Engineer: The target is the FAD assembly factor SdhE from Gammaproteobacteria: MMASELRWRCRRGMRELDILLEDYLNQHYECASVEEQRAFKKLLALTDPQLYGYLLGKQVPAEKPLQRVVNRIIKAEKTLQ

The starting binder is a nanobody, numbered sequentially along its chain: QVQLQESGGGLVQSGGSLRLSCAASRNSLRVHGMGWYRQAPGNQRELVASIFKNGRTDYVDSVKGRFTISRDIAENTVYLQMNSLNPEDTAVYYCKGLYERGITLVDYWGKGTQVTVSS

Computed backbone of the complex, before any changes:
Amino acid sequence: MMASELRWRCRRGMRELDILLEDYLNQHYECASVEEQRAFKKLLALTDPQLYGYLLGKQVPAEKPLQRVVNRIIKAEKTLQ
Amino acid sequence: QVQLQESGGGLVQSGGSLRLSCAASRNSLRVHGMGWYRQAPGNQRELVASIFKNGRTDYVDSVKGRFTISRDIAENTVYLQMNSLNPEDTAVYYCKGLYERGITLVDYWGKGTQVTVSS
Repeated sequence: MMASELRWRCRRGMRELDILLEDYLNQHYECASVEEQRAFKKLLALTDPQLYGYLLGKQVPAEKPLQRVVNRIIKAEKTLQ
Repeated sequence: QVQLQESGGGLVQSGGSLRLSCAASRNSLRVHGMGWYRQAPGNQRELVASIFKNGRTDYVDSVKGRFTISRDIAENTVYLQMNSLNPEDTAVYYCKGLYERGITLVDYWGKGTQVTVSS
């Protein structure tokens, strides 16, 4: 998946989601493991309501790799605050 | 299934203009966003312009101020107005749609339309 395409998929048009996803892409993605990068791409294949539930709501993904990358995205946002 | 069909390509002299169209077949999927990509010989395919469901647009730096992406929601059509064309804009231009299917996004590509800018 091309770098510009990843950025396009991070842009959801919802400010809170855009900030979380783009911050992760800019700060953590290139240094992440192959498994984490794959999980992030899988996360980006979800629609906005599902992403909102995982990143801003109280829903937990069933798959462990998705749980881990969601936690990394959320933890990264808290560090920046 | 969504079928995307580009039109409006062709041969144009440097400084000229073209308007590309991308018509989507009738479908029940909700659009997330539409974009135009291009691929010149020997290069990787690159995103040129995109438009999201909320109307936000983005452009690659090399086309800002010269290209405009727009859409007609009623006709399921997206456009790329290309002005002040130069030979470096020569490429096959592809339409791409991101659509919502259930809880996932799916990609559909057009077959491409050739744009050739002569000096």

Analyst: All structures and changes in binding here are predictions, not measurements.

Engineer: What happens with aspartate in place of Ser50, in the nanobody's CDR2?

Analyst: The modelled interaction gets weaker. Ser50 rests against the target's Trp8, and a charged group probably suits that aromatic surface poorly, though the mutant has no reliable pose to confirm it. The starting design remains the current lead.

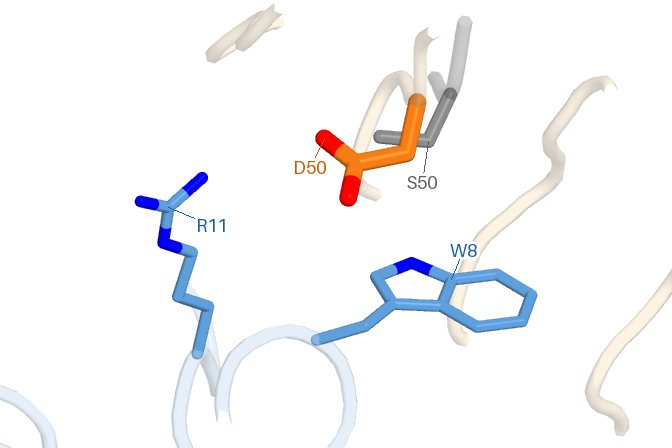
Aspartate (orange) in place of Ser50 (gray), with target Trp8 and Arg11 in blue. Throughout, dashed lines are the polar contacts of just the one model drawn; the discussion ignores those that don't recur across predictions.

Engineer: What about arginine in place of His32 in CDR1, with tyrosine in place of Leu105 in CDR3?

Analyst: That is a poorer predicted binder. His32 lies against the target's Arg12, while Leu105 contacts the target's Ala45 and shares a backbone hydrogen bond with it. The mutant's placement is uncertain, but arginine might repel Arg12, or tyrosine might be too bulky.

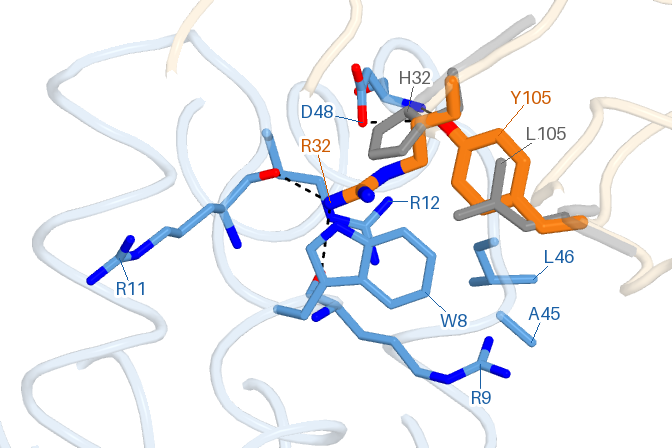
Arginine in place of His32 and tyrosine in place of Leu105, with target residues including Trp8, Arg12 and Ala45.

Engineer: And isoleucine in place of Gly35, in CDR1?

Analyst: It is predicted to improve binding greatly, and becomes the current lead. Glycine, lacking a side chain, hardly reaches the target's Trp8, whereas isoleucine packs against it, probably filling a gap beside the ring. The binder's Tyr37 and Lys96 lose their packing with Trp8, but His32 now meets it and Ser50 hydrogen-bonds to it. Binder Leu105 also gains contact with the target's Thr47.

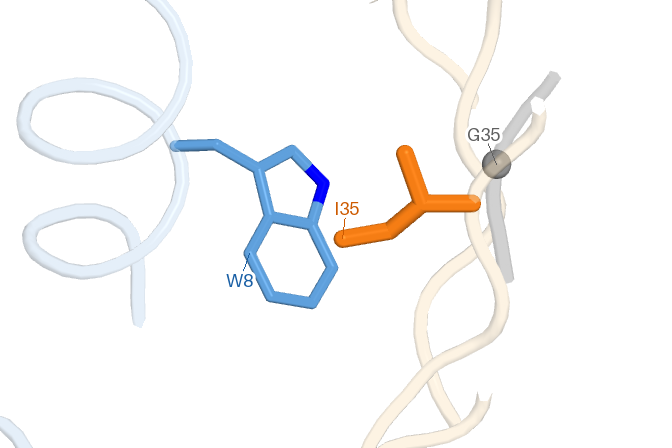
Isoleucine in place of Gly35, with target Trp8.

Engineer: Keeping Ile35, how about asparagine in place of His32 and histidine in place of Asn54 in CDR2?

Analyst: The pair is predicted to impair binding. His32 sits against the target's Trp8 and Arg12, and asparagine gives up both, only grazing Asp48. His54 skims the target's Arg12, Gly13 and Asp48, where Asn54 skims just Gly13. Lost ring packing at 32 is a plausible cause, though the substitutions are not separated.

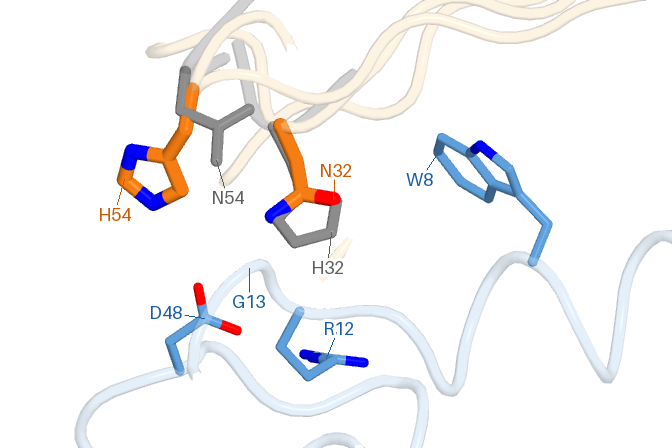
Asparagine in place of His32 and histidine in place of Asn54, with target Trp8, Arg12, Gly13 and Asp48.

Engineer: In CDR3, what do glutamine in place of Ile103 and serine in place of Asp107 do?

Analyst: The modelled interaction gets much weaker. Ile103 hydrogen-bonds backbone to backbone with the target's Thr47 and leans on Gln50. Asp107 forms a salt bridge with the target's Arg9, despite the like charge of Glu5 nearby. No dependable pose emerges, but serine cannot supply that charge pair, which may contribute.

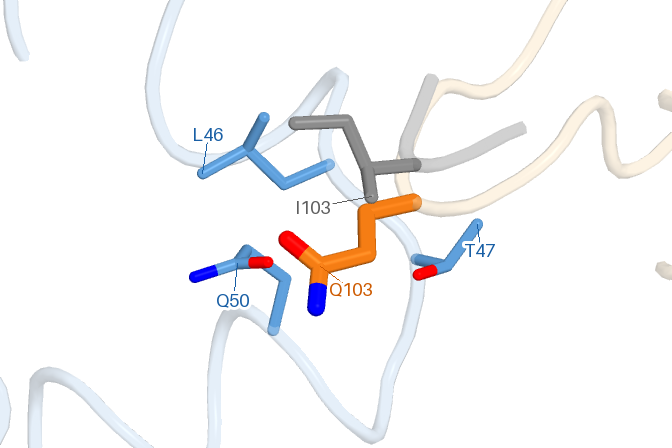
Glutamine in place of Ile103, overlaid on the earlier pose with target Leu46, Thr47 and Gln50.

Engineer: And isoleucine in place of Met34, in CDR1?

Analyst: This mutant is a poorer predicted binder. Neither side chain makes lasting contact with the target, so the contacts don't explain it.

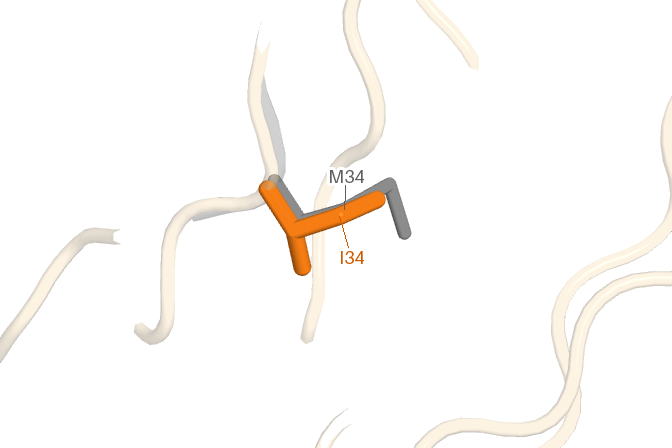
Isoleucine in place of Met34, with no target residue close enough to draw.

Engineer: What about leucine in place of Lys53 in CDR2, with glutamate in place of Gly102 in CDR3?

Analyst: They are predicted to impair binding severely. Lys53 makes a salt bridge with the target's Asp48, which leucine cannot do. Gly102 only brushes the target's Thr47, but glutamate could restrict the loop or bring negative charge toward Asp48. Either might matter, since the mutant cannot be placed with confidence.

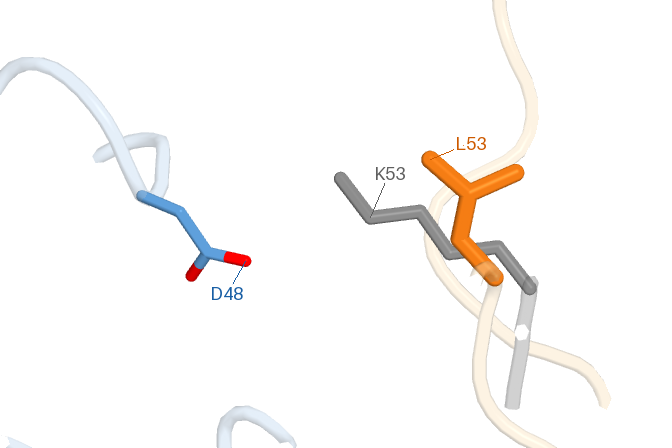
Leucine in place of Lys53, with target Asp48.

Engineer: How do tyrosine in place of Leu98 and aspartate in place of Thr104 fare, both in CDR3?

Analyst: They make a far poorer predicted binder. Leu98 nestles against the target's Trp8, and Thr104 lightly touches the target's stretch from Ala45 to Thr47. The new contacts are unresolved. Tyrosine may crowd Trp8, and aspartate may find no partner along that uncharged stretch.

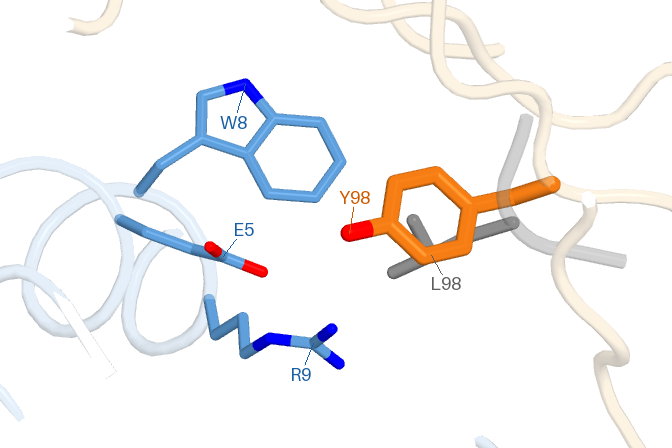
Tyrosine in place of Leu98, overlaid on the earlier pose with target Glu5, Trp8 and Arg9.

Engineer: And glutamine in place of Ile35, with arginine in place of Glu100 in CDR3?

Analyst: The modelled interaction gets far weaker. Ile35 covers the target's Trp8 and Glu100 rests on its Thr47, while the mutant has no convincing pose. A polar amide probably replaces the hydrophobic packing badly, but the charge reversal at 100 could also be responsible.

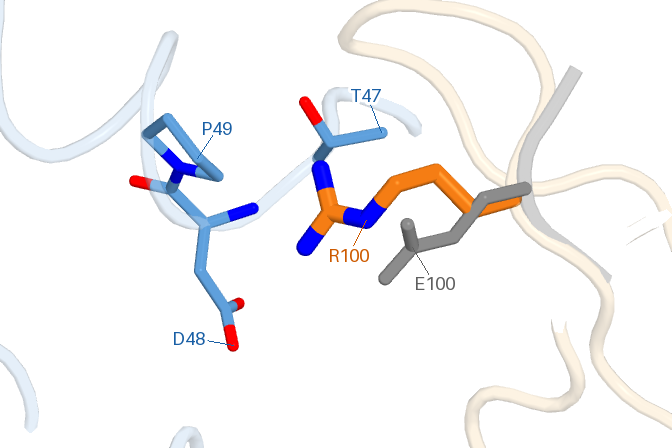
Arginine in place of Glu100, overlaid on the earlier pose with target Thr47, Asp48 and Pro49.

Engineer: What comes of tyrosine in place of Ser50 and aspartate in place of Leu105?

Analyst: These are predicted to impair binding sharply. Ser50 hydrogen-bonds to the target's Trp8, and Leu105 lies across its Ala45, Leu46 and Thr47. Without a trustworthy pose, the inference is that tyrosine overfills a small space, aspartate loses nonpolar packing, or both.

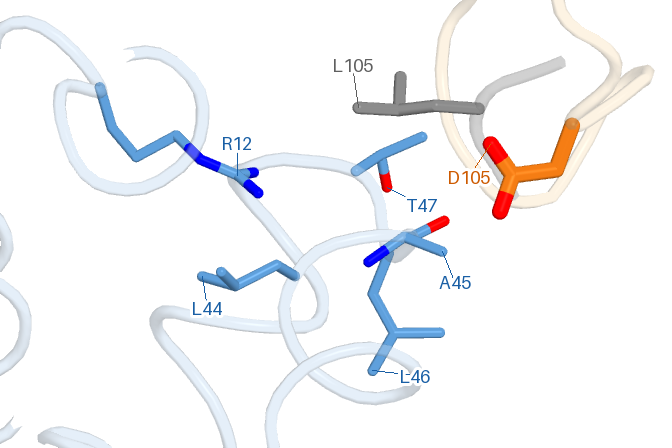
Aspartate in place of Leu105, overlaid on the earlier pose with target residues including Ala45, Leu46 and Thr47.

Engineer: And isoleucine in place of Thr104?

Analyst: Predicted binding is essentially unchanged, so the current lead keeps threonine. Both side chains just graze the target's Ala45, Leu46 and Thr47, so the extra hydrophobic surface apparently finds little to cover.

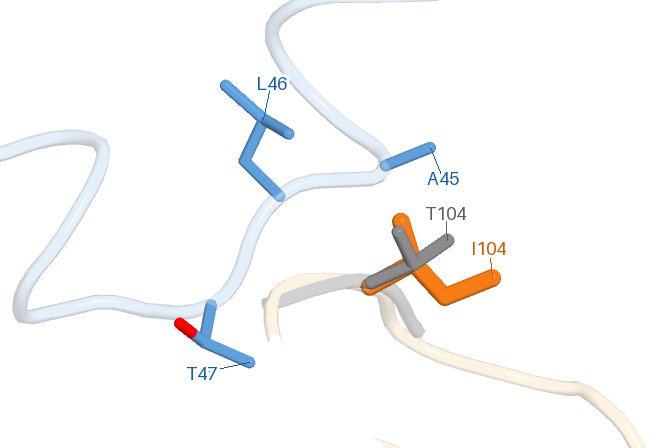
Isoleucine in place of Thr104, with target Ala45, Leu46 and Thr47.

Engineer: What about asparagine in place of Phe52 in CDR2, with threonine in place of Ile103?

Analyst: The modelled interaction gets stronger, and both join Ile35 in the current lead. Phe52 presses on the target's Trp8 and Arg11, whereas asparagine scarcely reaches Trp8. Thr103 preserves the backbone hydrogen bond to the target's Thr47 and the contact with Gln50. A smaller residue at 52 might ease crowding, but the contacts show no obvious gain.

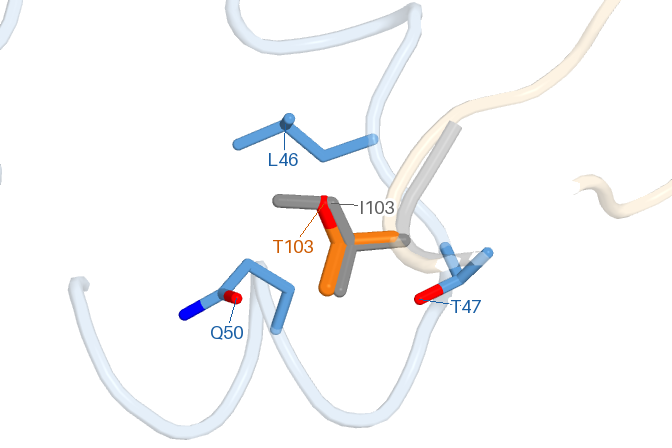
Threonine in place of Ile103, with target Leu46, Thr47 and Gln50.

Engineer: From there, what do serine in place of Gly102 and arginine in place of Asp107 do?

Analyst: The result is a much poorer predicted binder. Gly102 has only a glancing contact with the target's Thr47, but Asp107 pairs with its Arg9. Arginine would turn that attraction into repulsion, a likely cost, although the pose is uncertain and serine may contribute.

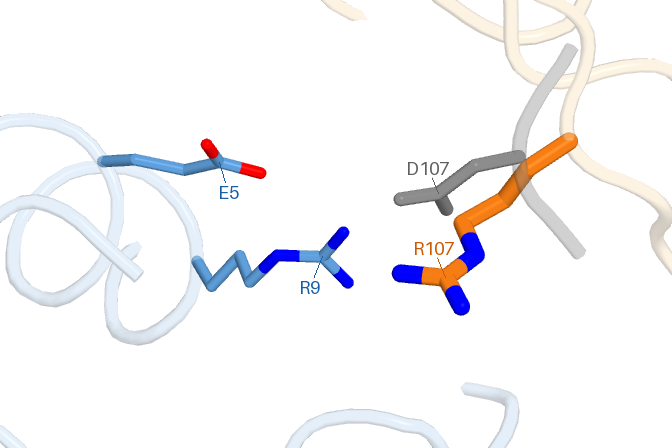
Arginine in place of Asp107, overlaid on the earlier pose with target Glu5 and Arg9.

Engineer: And asparagine in place of His32, with glycine in place of Ile35?

Analyst: Together they are predicted to impair binding greatly. Both positions stop packing against the target's Trp8, and Asn32 also leaves its Arg12. Binder Ser50 loses its hydrogen bond, and Leu105 its contact with target Leu46. Framework Tyr37 and Leu47 pick up Trp8, and binder Arg56 pairs with target Asp18, but that apparently cannot compensate.

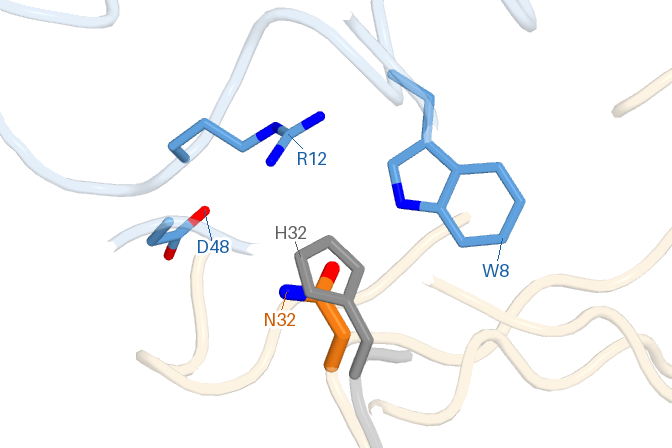
Asparagine in place of His32, with target Trp8, Arg12 and Asp48.

Engineer: How about glutamine in place of Gly33 in CDR1, with aspartate in place of Glu100?

Analyst: The modelled interaction gets much weaker. Asp100 keeps the contact with the target's Thr47, and Gln33 only brushes its Trp8 and Arg9. However, binder His32 and Leu98 come away from Trp8, and Ser50's hydrogen bond to it breaks. Glutamine may be wedging that cluster apart, outweighing new contacts from binder Leu47 to Trp8 and from Thr104 to the target's Ala45 backbone.

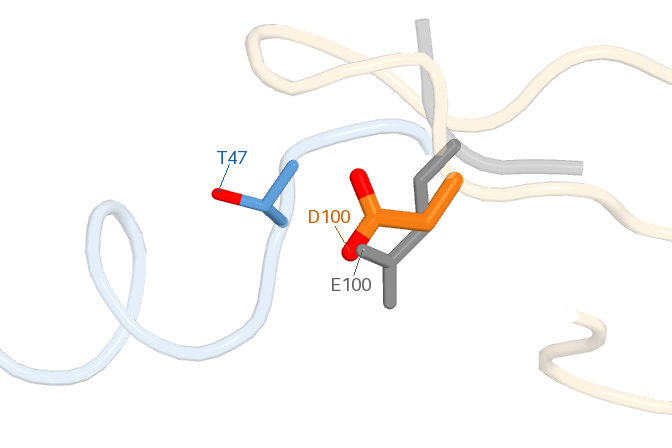
Aspartate in place of Glu100, with target Thr47.

Engineer: And valine in place of Ile51 in CDR2, with isoleucine in place of Thr103?

Analyst: Predicted binding stays about level, and the current lead stands. Either residue at 51 hardly meets the target's Trp8, and either at 103 holds its Thr47 and Gln50. That fits a hydrogen bond made by the backbone, which both branched side chains seem to support.

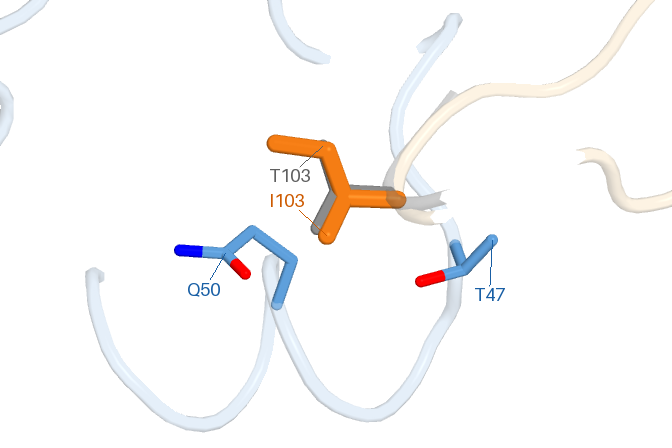
Isoleucine in place of Thr103, with target Thr47 and Gln50.

Engineer: What about isoleucine in place of Met34, with leucine in place of Thr104?

Analyst: This is a better predicted binder, and becomes the current lead. Position 34 still has no stable contact, and Leu104, like threonine, only skims the target's Ala45 to Thr47, so the contacts leave the gain unexplained. Ile34 alone is unfavorable in an earlier lead, which hints at leucine or the combination, but the background differs too.

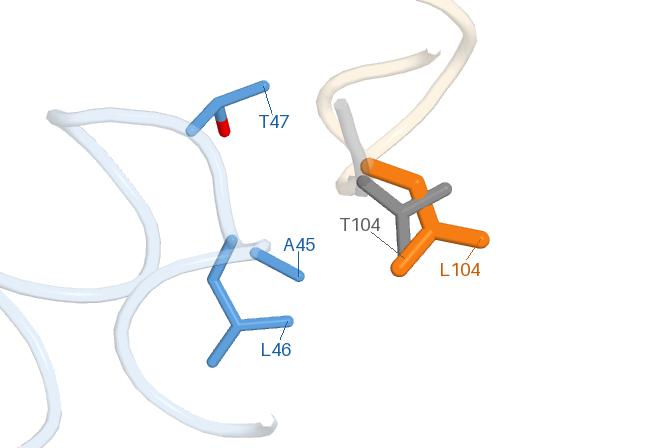
Leucine in place of Thr104, with target Ala45, Leu46 and Thr47.

Engineer: How do phenylalanine in place of Arg56 in CDR2 and methionine in place of Leu98 fare?

Analyst: They are predicted to impair binding. Arg56 lies against the target's Arg11 despite their like charges. Phenylalanine meets target Gly13 instead, and binder Asn54 gains a hydrogen bond to the target's Arg12 backbone. Met98 keeps leucine's contact with target Trp8 but not with Arg9. Lost packing against these arginines may outweigh the relief from repulsion.

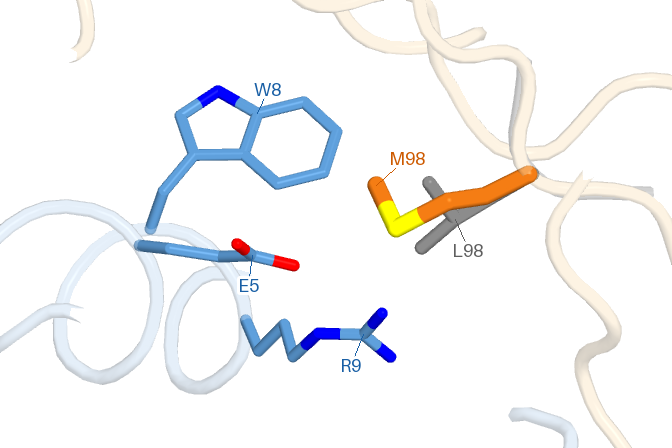
Methionine in place of Leu98, with target Glu5, Trp8 and Arg9.

Engineer: And methionine in place of Asp58, in CDR2?

Analyst: The modelled interaction gets weaker. Asp58 forms a salt bridge with the target's Arg11, which methionine trades for packing against Trp8 and Arg11. The charge pair seems worth more, perhaps because the binder's positive Arg56 is also near Arg11.

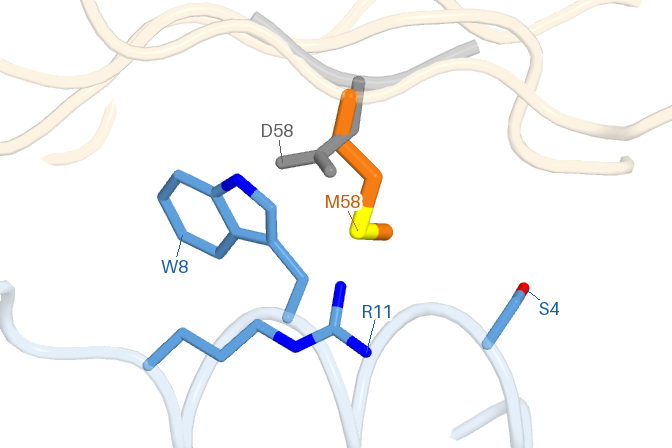
Methionine in place of Asp58, with target Ser4, Trp8 and Arg11.

Engineer: Which design comes out best overall?

Analyst: The current lead, carrying Ile34, Ile35, Asn52, Thr103 and Leu104, is a far better predicted binder than the start, with a confidently modelled interface: QVQLQESGGGLVQSGGSLRLSCAASRNSLRVHGIIWYRQAPGNQRELVASINKNGRTDYVDSVKGRFTISRDIAENTVYLQMNSLNPEDTAVYYCKGLYERGTLLVDYWGKGTQVTVSS

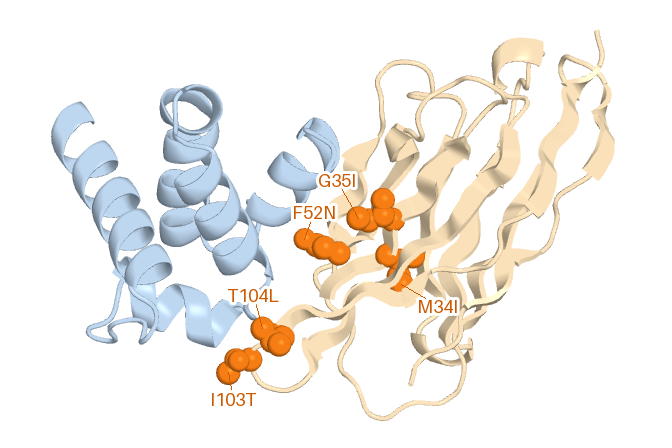
The whole final complex, with the target pale blue, the binder pale orange and the substituted side chains as orange spheres.

Engineer: So what does this target want from a binder?

Analyst: The predictions favor a snug enclosure for the target's Trp8, built from hydrophobic isoleucine at binder position 35, histidine at 32, leucine at 98 and a small hydrogen-bonding serine at 50. Ile35 has the clearest evidence, since many other substitutions come in pairs.

Around that core they favor complementary charges, with binder Lys53, Asp58, Lys96 and Asp107 facing target Asp48, Arg11, Glu5 and Arg9, respectively. In CDR3, threonine or isoleucine at 103 and leucine at 105 support backbone hydrogen bonds to the target's Thr47 and Ala45.

They argue against leaving a gap at 35, putting charge at 50 or giving up the salt bridges at 53, 58 and 107. With less certainty, they also disfavor extra bulk at 33, 50 and 98, and acidic side chains at 102, 104 and 105.